The target was a winged helix-turn-helix domain-containing protein from Betaproteobacteria.

Target sequence: MTAQNQFDPSDTTKGRQRATLYTDLRKGTVSTIHAREVLGIMSPAARIMELRRQGHKIVTRAARVVDAAGVSHRSAIYELIVGAA

Starting nanobody, numbered sequentially along the chain: QVQLVESGGGLVQAGGSLRLSCAASRRTLSDSAMAWFRQAPGKEREFVAKISGIDGTTTYGDSVKGRFTISRDKGKNTVYLQMDSLKPEDTAVYYCAAEHYRSTETRYTVFIYWGQGTQVTVSS

Folding the sequences together gives this model.
């Protein structure tokens, strides 16, 4: 980890959100509810659109999410396809 | 690819019991959570029960607590739903579901793999 964070003048709120989202996408699937509630990204679809424009291959899938109390919601999930040309 | 195959559905009288089974085609799901959902005509798909792949912790929807039990075979590729004290409102198509093996979720379990469903009909 270096000091190359939000102090870079080219880093904007959207830039930080894309970087955060991309980091999680490299680990595994990310749901829209996780992006909003844990990552603090209120418009995950917009950030995904921007990542796609940068050339990243990201698939959107429909899913059901269930919390610890058993409450379920519909959600989208995003999956980064690594190694695709 | 991943396939989930439900079995055990059928017609039963109110107060009766059924046991549903769901076989998963891939061992990559051995540590993934698995769940049962159901969908009655004209209604949205409803969460019924889930079981964690890691520690076996179970969670139930409010409408089935105390009547249904989810369990998992030690072979890790089959999940069961024991349904007791069945009511006509339990009539639905029951779907097996599984979590993606590489989820980043910390607060939620995310189900993306689905079976084709098995019909359960509870007559009054």
């Amino acid at each position: 980890m270096t000091a190359q964070n939000q102090f870079d003048p080219s880093d904007t709120t959207k830039g930080r959100q894309r970087a955060t989202l991309y980091t999680d996408l490299r680990k595994g699937t990310v749901s829209t509810i996780h992006a909003r509630e844990v990552l603090g990204i209120m418009s995950p679809a917009a950030r995904i659109m921007e990542l796609r424009r940068q050339g990243h291959k990201i698939v959107t899938r429909a899913a059901r999410v269930v919390d610890a109390a058993g409450v379920s919601h519909r959600s989208a999930i995003y999956e980064l396809i690594v190694g695709a040309a | 690819q991943v396939q989930l195959v439900e079995s055990g559905g059928g017609l039963v009288q109110a107060g009766g019991s059924l046991r549903l089974s769901c076989a998963a085609s891939r061992r990559t799901l051995s540590d993934s959570a698995m769940a049962w959902f159901r969908q009655a005509p004209g209604k949205e798909r409803e969460f019924v029960a889930k079981i964690s792949g890691i520690d076996g912790t179970t969670t139930y929807g409010d409408s089935v607590k105390g009547r249904f039990t989810i369990s998992r075979d030690k072979g890790k590729n089959t999940v069961y739903l024991q349904m007791d004290s069945l009511k006509p409102e339990d009539t639905a198509v029951y779907y097996c579901a599984a979590e993606h093996y590489r989820s980043t979720e910390t607060r939620y379990t995310v189900f993306i793999y689905w079976g084709q469903g098995t019909q359960v009909t509870v007559s009054s």

All structures and effects on binding described here were predicted by computation rather than measured.

## Trial 1: Y108I and F111P

Y108I and F111P, in the binder's CDR3 loop, ranked far lower than the starting design. Tyr108 had packed against target Ile33, Glu37 and Asp67 and hydrogen-bonded to Glu37. Binder Phe111 had touched target Val66 and paired backbones with Arg64. The variant could not be placed reliably, but isoleucine lacks tyrosine's hydroxyl, and proline cannot donate a backbone hydrogen bond.

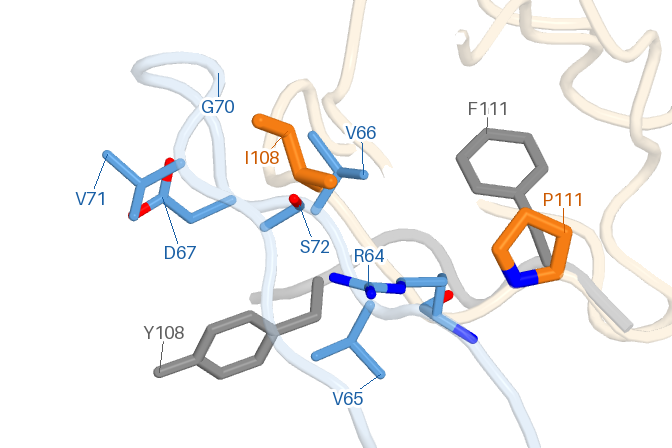
Y108I and F111P on the earlier pose near target Arg64 to Asp67, with old side chains gray, new ones orange and target residues blue. These views use one predicted model apiece and draw its polar contacts as dashes; only those that persist from model to model count as bonds in the text.

## Trial 2: T104I and E105F

With T104I and E105F, the design ranked lower. Binder Thr104 had hydrogen-bonded to the backbone of target Thr29, while Glu105 had bonded to target Ser31 and rested against His34. The new pose was uncertain, though a phenyl ring could not replace glutamate's polar bonds.

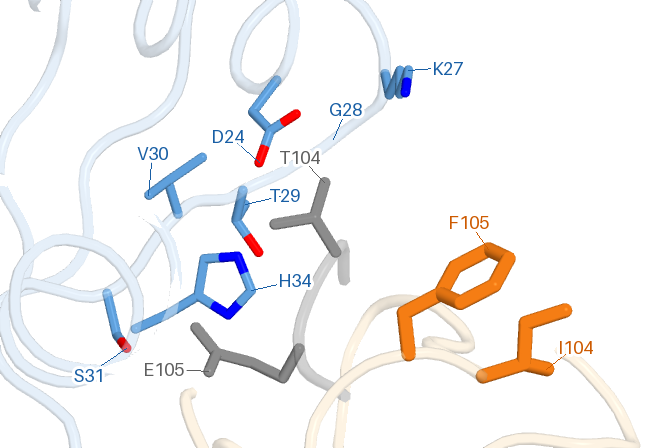
T104I and E105F on the earlier pose near target Thr29, Ser31 and His34.

## Trial 3: S103D, T106S and Y108L

S103D, T106S and Y108L together ranked far lower. Binder Ser103 and Thr106 had only grazed the target, so suspicion fell on losing Tyr108 and its bond to target Glu37. No dependable pose was available to confirm this.

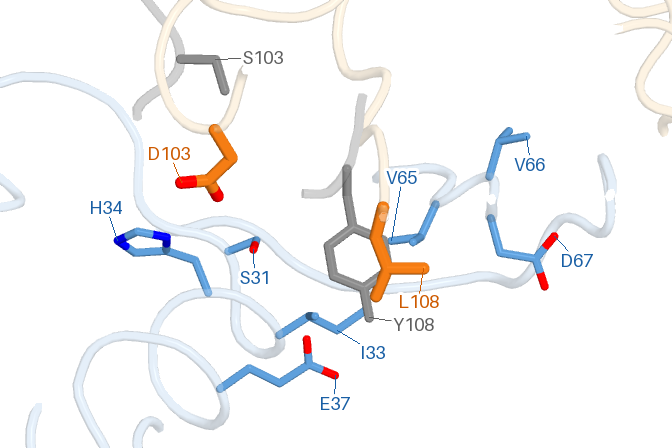
Y108L and S103D with target Ile33, Glu37 and Asp67.

## Trial 4: T104I and E105D

T104I and E105D ranked higher, and this design became the incumbent, or best so far. Binder Ile104 lacked threonine's bonds to target Thr29, but extended its packing beyond target Lys27 and Gly28 to Asp24, Val30 and His34. The shorter Asp105 hydrogen-bonded to target His34 instead of Ser31. Elsewhere, binder Arg102 lost its bond to the backbone of target Arg26.

Only position 105 differed from trial 2, so aspartate was favored over phenylalanine there. How much each edit added over the start remained unresolved.

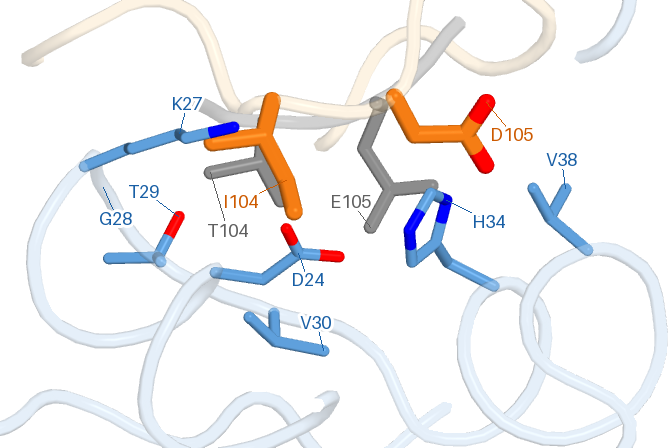
T104I and E105D with target Asp24, Lys27, Val30 and His34.

## Trial 5: S103R and D105F

Combining S103R with D105F gave a design that ranked far lower than the incumbent. Binder Ser103 had merely brushed target Thr29, whereas Asp105 had bonded to target His34. Losing that bond was a plausible cause, although the variant's placement was unclear.

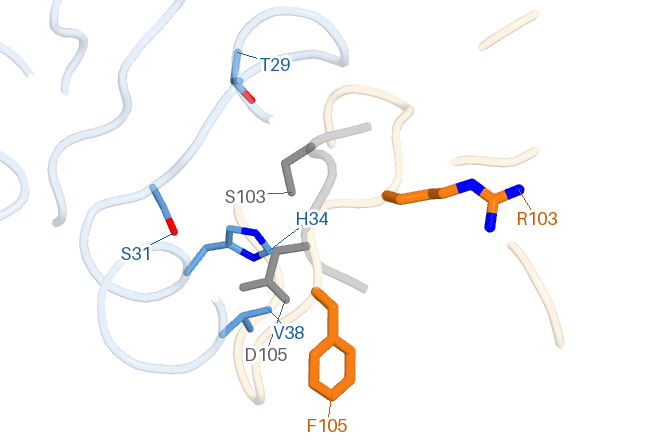
D105F and S103R with target Thr29, Ser31 and His34.

## Trial 6: D105E, Y108G and V110L

The variant carrying D105E, Y108G and V110L ranked far lower. Glycine removed the ring that had lain against target Ile33, Glu37, Val65 and Asp67, while leucine added bulk where binder Val110 had met target Val65. Glu105 simply restored the starting residue. The missing ring seemed the likeliest problem, but the pose was unreliable.

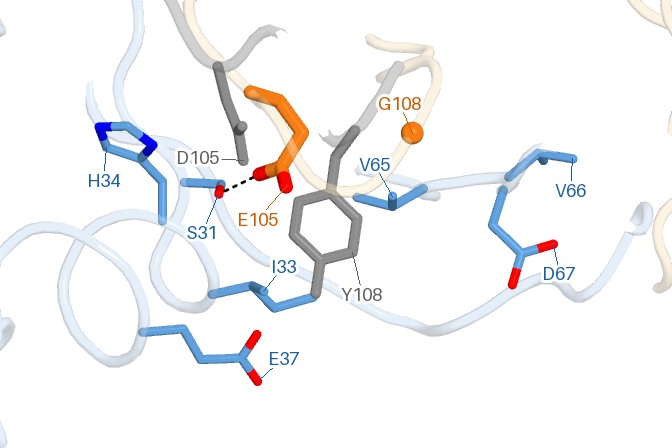
Y108G and D105E with target Ile33, His34, Glu37 and Val65.

## Trial 7: D105Y and F111D

D105Y paired with F111D ranked far lower. The first edit replaced the small acidic partner of target His34 with a large ring, and the second put a charge where binder Phe111 had covered the nonpolar target Val66. Either could have hurt, and no clear pose emerged.

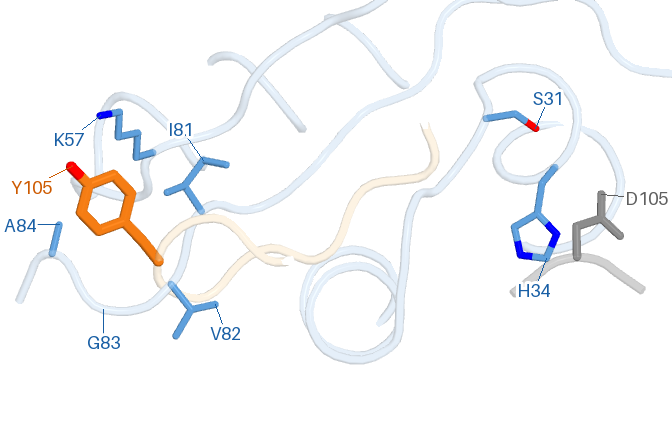
D105Y on the earlier pose, with target residues including Ser31 and His34.

## Trial 8: I104H and R107Y

After I104H and R107Y, the design ranked lower. Binder His104 kept only target Lys27 from the broad patch that isoleucine had covered. Tyr107, like the arginine before it, hardly reached the target. Reduced packing at 104 probably outweighed a new contact between binder Arg102 and target Gly28.

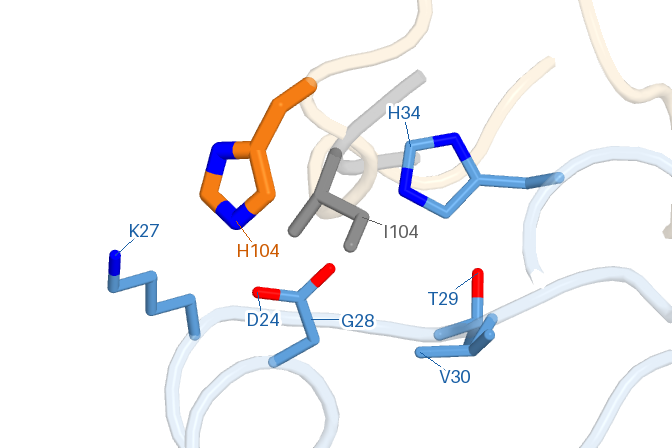
I104H with target Asp24, Lys27, Val30 and His34.

## Trial 9: S103K and D105S

S103K and D105S ranked far lower. Serine is small, so bulk at 105 was an unlikely explanation. Removing the acid beside target His34 may have mattered, as may adding lysine near target Thr29, but the structure was too uncertain to tell.

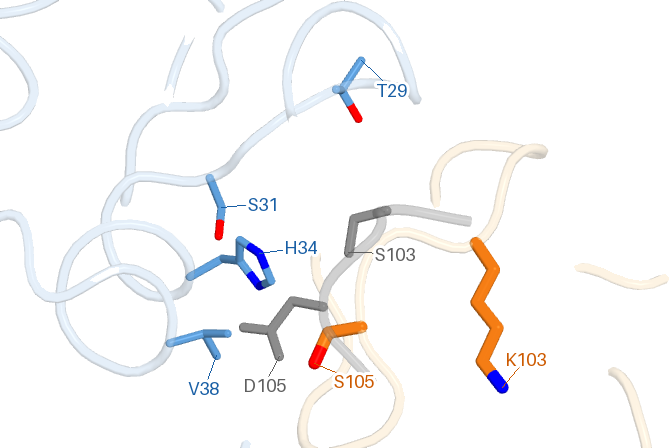
D105S and S103K with target Thr29, Ser31 and His34.

## Trial 10: F111R and I112M

The neighboring edits F111R and I112M ranked far lower. Binder Phe111 had rested on target Val66, and binder Ile112 on target Ala63 and Ile77. Charged arginine and flexible methionine presumably suited this nonpolar surface less well, though their contacts could not be established.

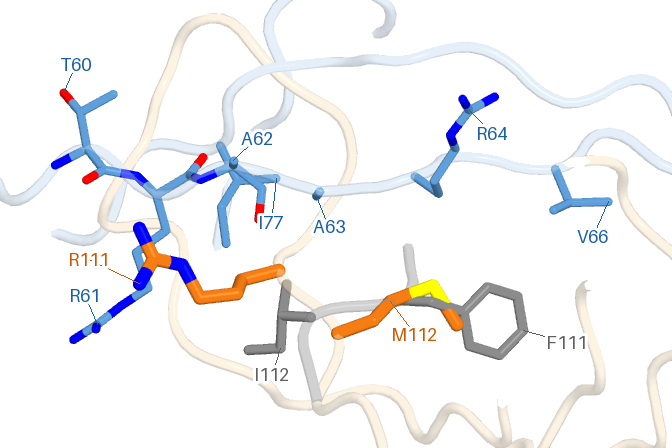
I112M and F111R on the earlier pose near target Ala63, Val66 and Ile77.

## Trial 11: T59F and T109I

A design with T59F in CDR2 and T109I in CDR3 ranked far lower. Binder Thr59 had skimmed target Ala68, Ala69 and Gly70, where a large ring might not fit. Thr109 had paired backbones with target Val66, which isoleucine could in principle also do. Without a trustworthy pose, the cause stayed open.

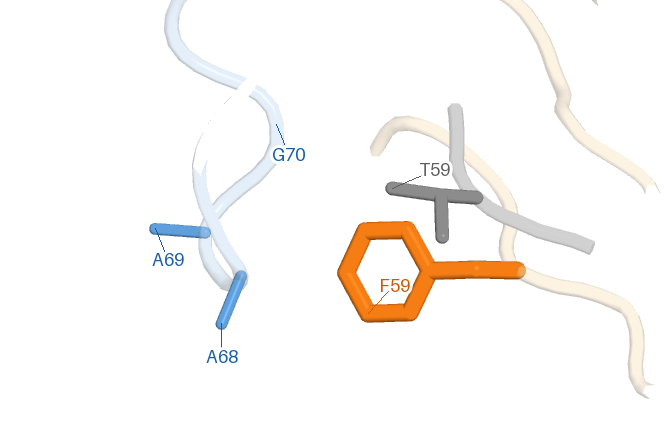
T59F with target Ala68, Ala69 and Gly70.

## Trial 12: S103N, I104R and Y108A

Together, S103N, I104R and Y108A ranked far lower. Binder Asn103 remained peripheral. Arg104 formed a salt bridge with target Asp24 but sat near the like charge of target Lys27, and binder Ala108 lost tyrosine's packing and its bond to target Glu37. These costs apparently exceeded the gains, which included a hydrogen bond from binder His100 to target Glu79.

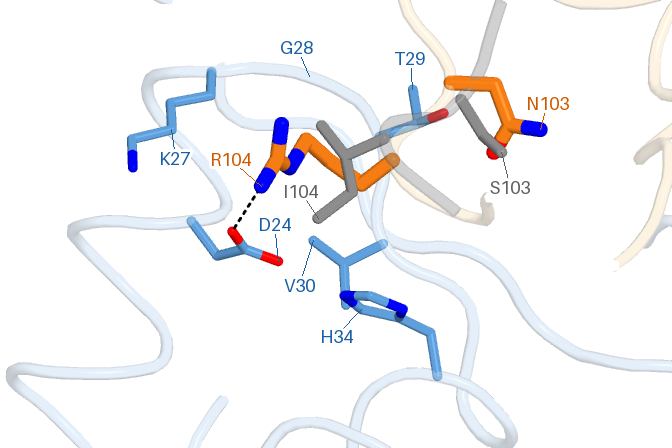
I104R and S103N with target Asp24, Lys27 and Thr29.

## Trial 13: L29V, D55G and D105F

L29V, D55G and D105F, one in each CDR, ranked far lower. Binder positions 29 and 55 had no lasting target contact before or after. Phe105 lost touch with target His34, while binder Ile104 left target Asp24 and Lys27, and binder Lys50 left target Val66. Binder His100 and Thr106 gained contacts, suggesting that CDR3 had shifted into a less favorable arrangement.

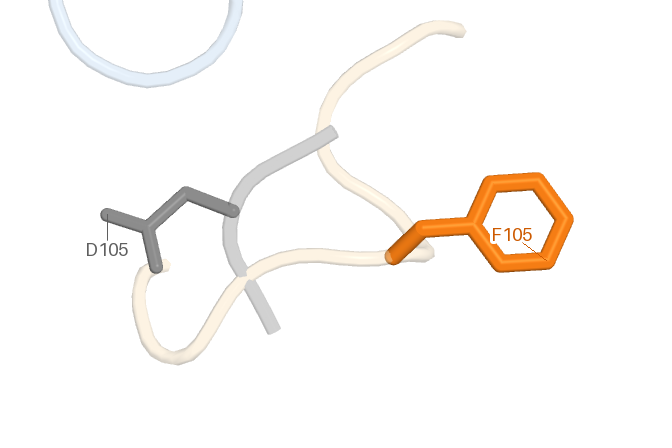
D105F with the old binder laid onto the new pose and no target residue close enough to draw.

## Trial 14: R102N, T106P and T109V

With R102N, T106P and T109V, the design ranked higher, and all three edits entered the incumbent. Binder Asn102 paired backbones with target Thr29, where the previous incumbent's arginine had made no steady contact. Val109 preserved the backbone bond to target Val66. Pro106 had no persistent contact but may have stiffened the loop.

Binder Val110 also reached target Ile77, while framework Phe37 lost target Val66. No single edit could be given the credit.

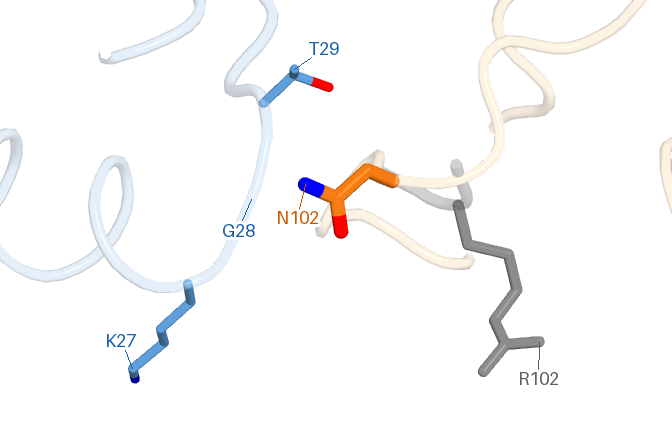
R102N with target Lys27, Gly28 and Thr29.

## Trial 15: V110D and I112Q

V110D and I112Q ranked far lower. Between them, binder Val110 and Ile112 had covered target Ala63, Val65 and Ile77. The variant had no reliable pose, but burying polar groups against these hydrocarbon side chains would be expected to weaken binding.

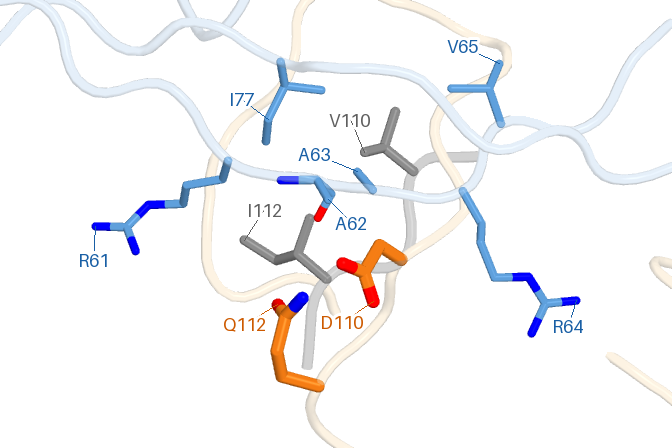
V110D and I112Q with target Ala63, Val65 and Ile77.

## Trial 16: S103Y, D105Q and F111Y

The combination of S103Y, D105Q and F111Y ranked far lower. It added bulk near target Thr29, neutralized the partner of target His34 and put a hydroxyl on the ring beside target Val66. The uncertain structure did not reveal which change mattered.

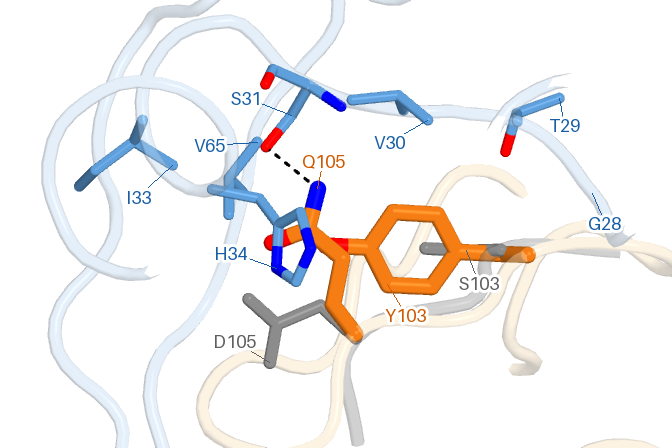
D105Q and S103Y with target Thr29, Ser31 and His34.

## Trial 17: R107V and F111D

R107V with F111D ranked far lower. In the incumbent, binder Arg107 now formed a salt bridge with target Glu37, which valine could not supply. Aspartate again removed the ring that packed against target Val66. Both losses were plausible causes, though the variant could not be positioned with confidence.

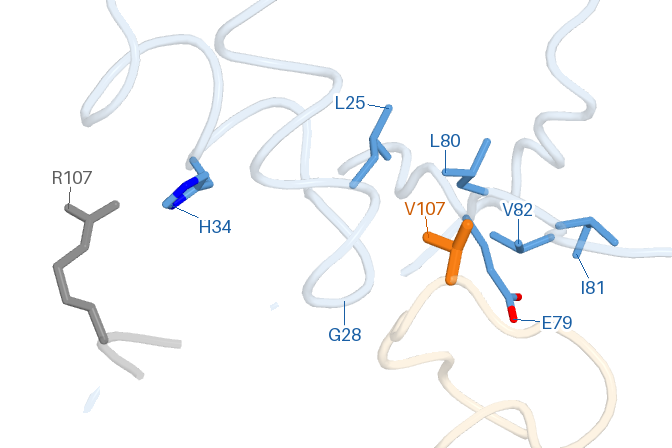
R107V on the earlier pose, with target residues including Gly28, His34 and Glu79.

## Trial 18: L29F and Y101H

L29F and Y101H ranked higher and were both kept. Binder position 29, in CDR1, still made no steady target contact, and His101 in CDR3 gained only a glancing touch on target Thr29. The contacts did not explain the improvement.

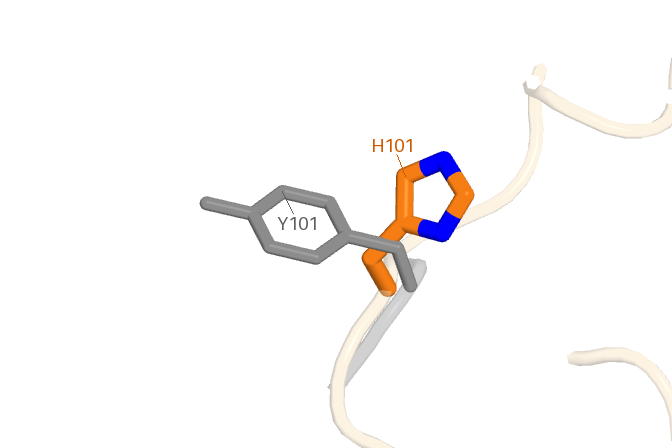
Y101H, with no target residue close enough to draw.

## What the predictions favored

The best design came from trial 18 and carried L29F, Y101H, R102N, T104I, E105D, T106P and T109V. It ranked far higher than the start, with a confidently predicted interface.

Final sequence: QVQLVESGGGLVQAGGSLRLSCAASRRTFSDSAMAWFRQAPGKEREFVAKISGIDGTTTYGDSVKGRFTISRDKGKNTVYLQMDSLKPEDTAVYYCAAEHHNSIDPRYVVFIYWGQGTQVTVSS

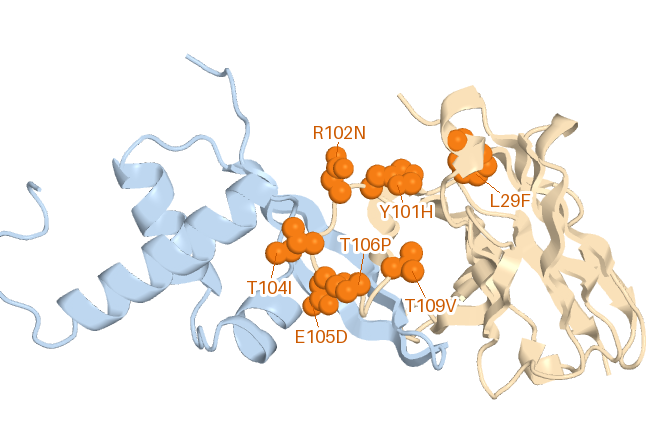
The final complex, with the target pale blue, the binder pale orange and side chains changed from the start as orange spheres.

CDR3 carried most of the modelled interface. Against the target's helices, the predictions favored a branched hydrophobe at binder position 104, a short acid at 105 facing target His34, and tyrosine at 108, which joined binder Arg107 in engaging target Glu37.

Along the target's strands, they favored nonpolar binder residues at 109 to 112, with Val109 and Phe111 pairing backbones with target Val66 and Arg64. The unedited framework added packing through Phe37, Phe47 and Trp114, and salt bridges from Glu44 to target Arg64 and Arg74.

Although edits always came in groups, the predictions consistently argued against replacing binder Tyr108 or Phe111, or giving up the acid at 105. On thinner evidence, they also disfavored histidine or arginine at 104 and polar side chains at 110 and 112.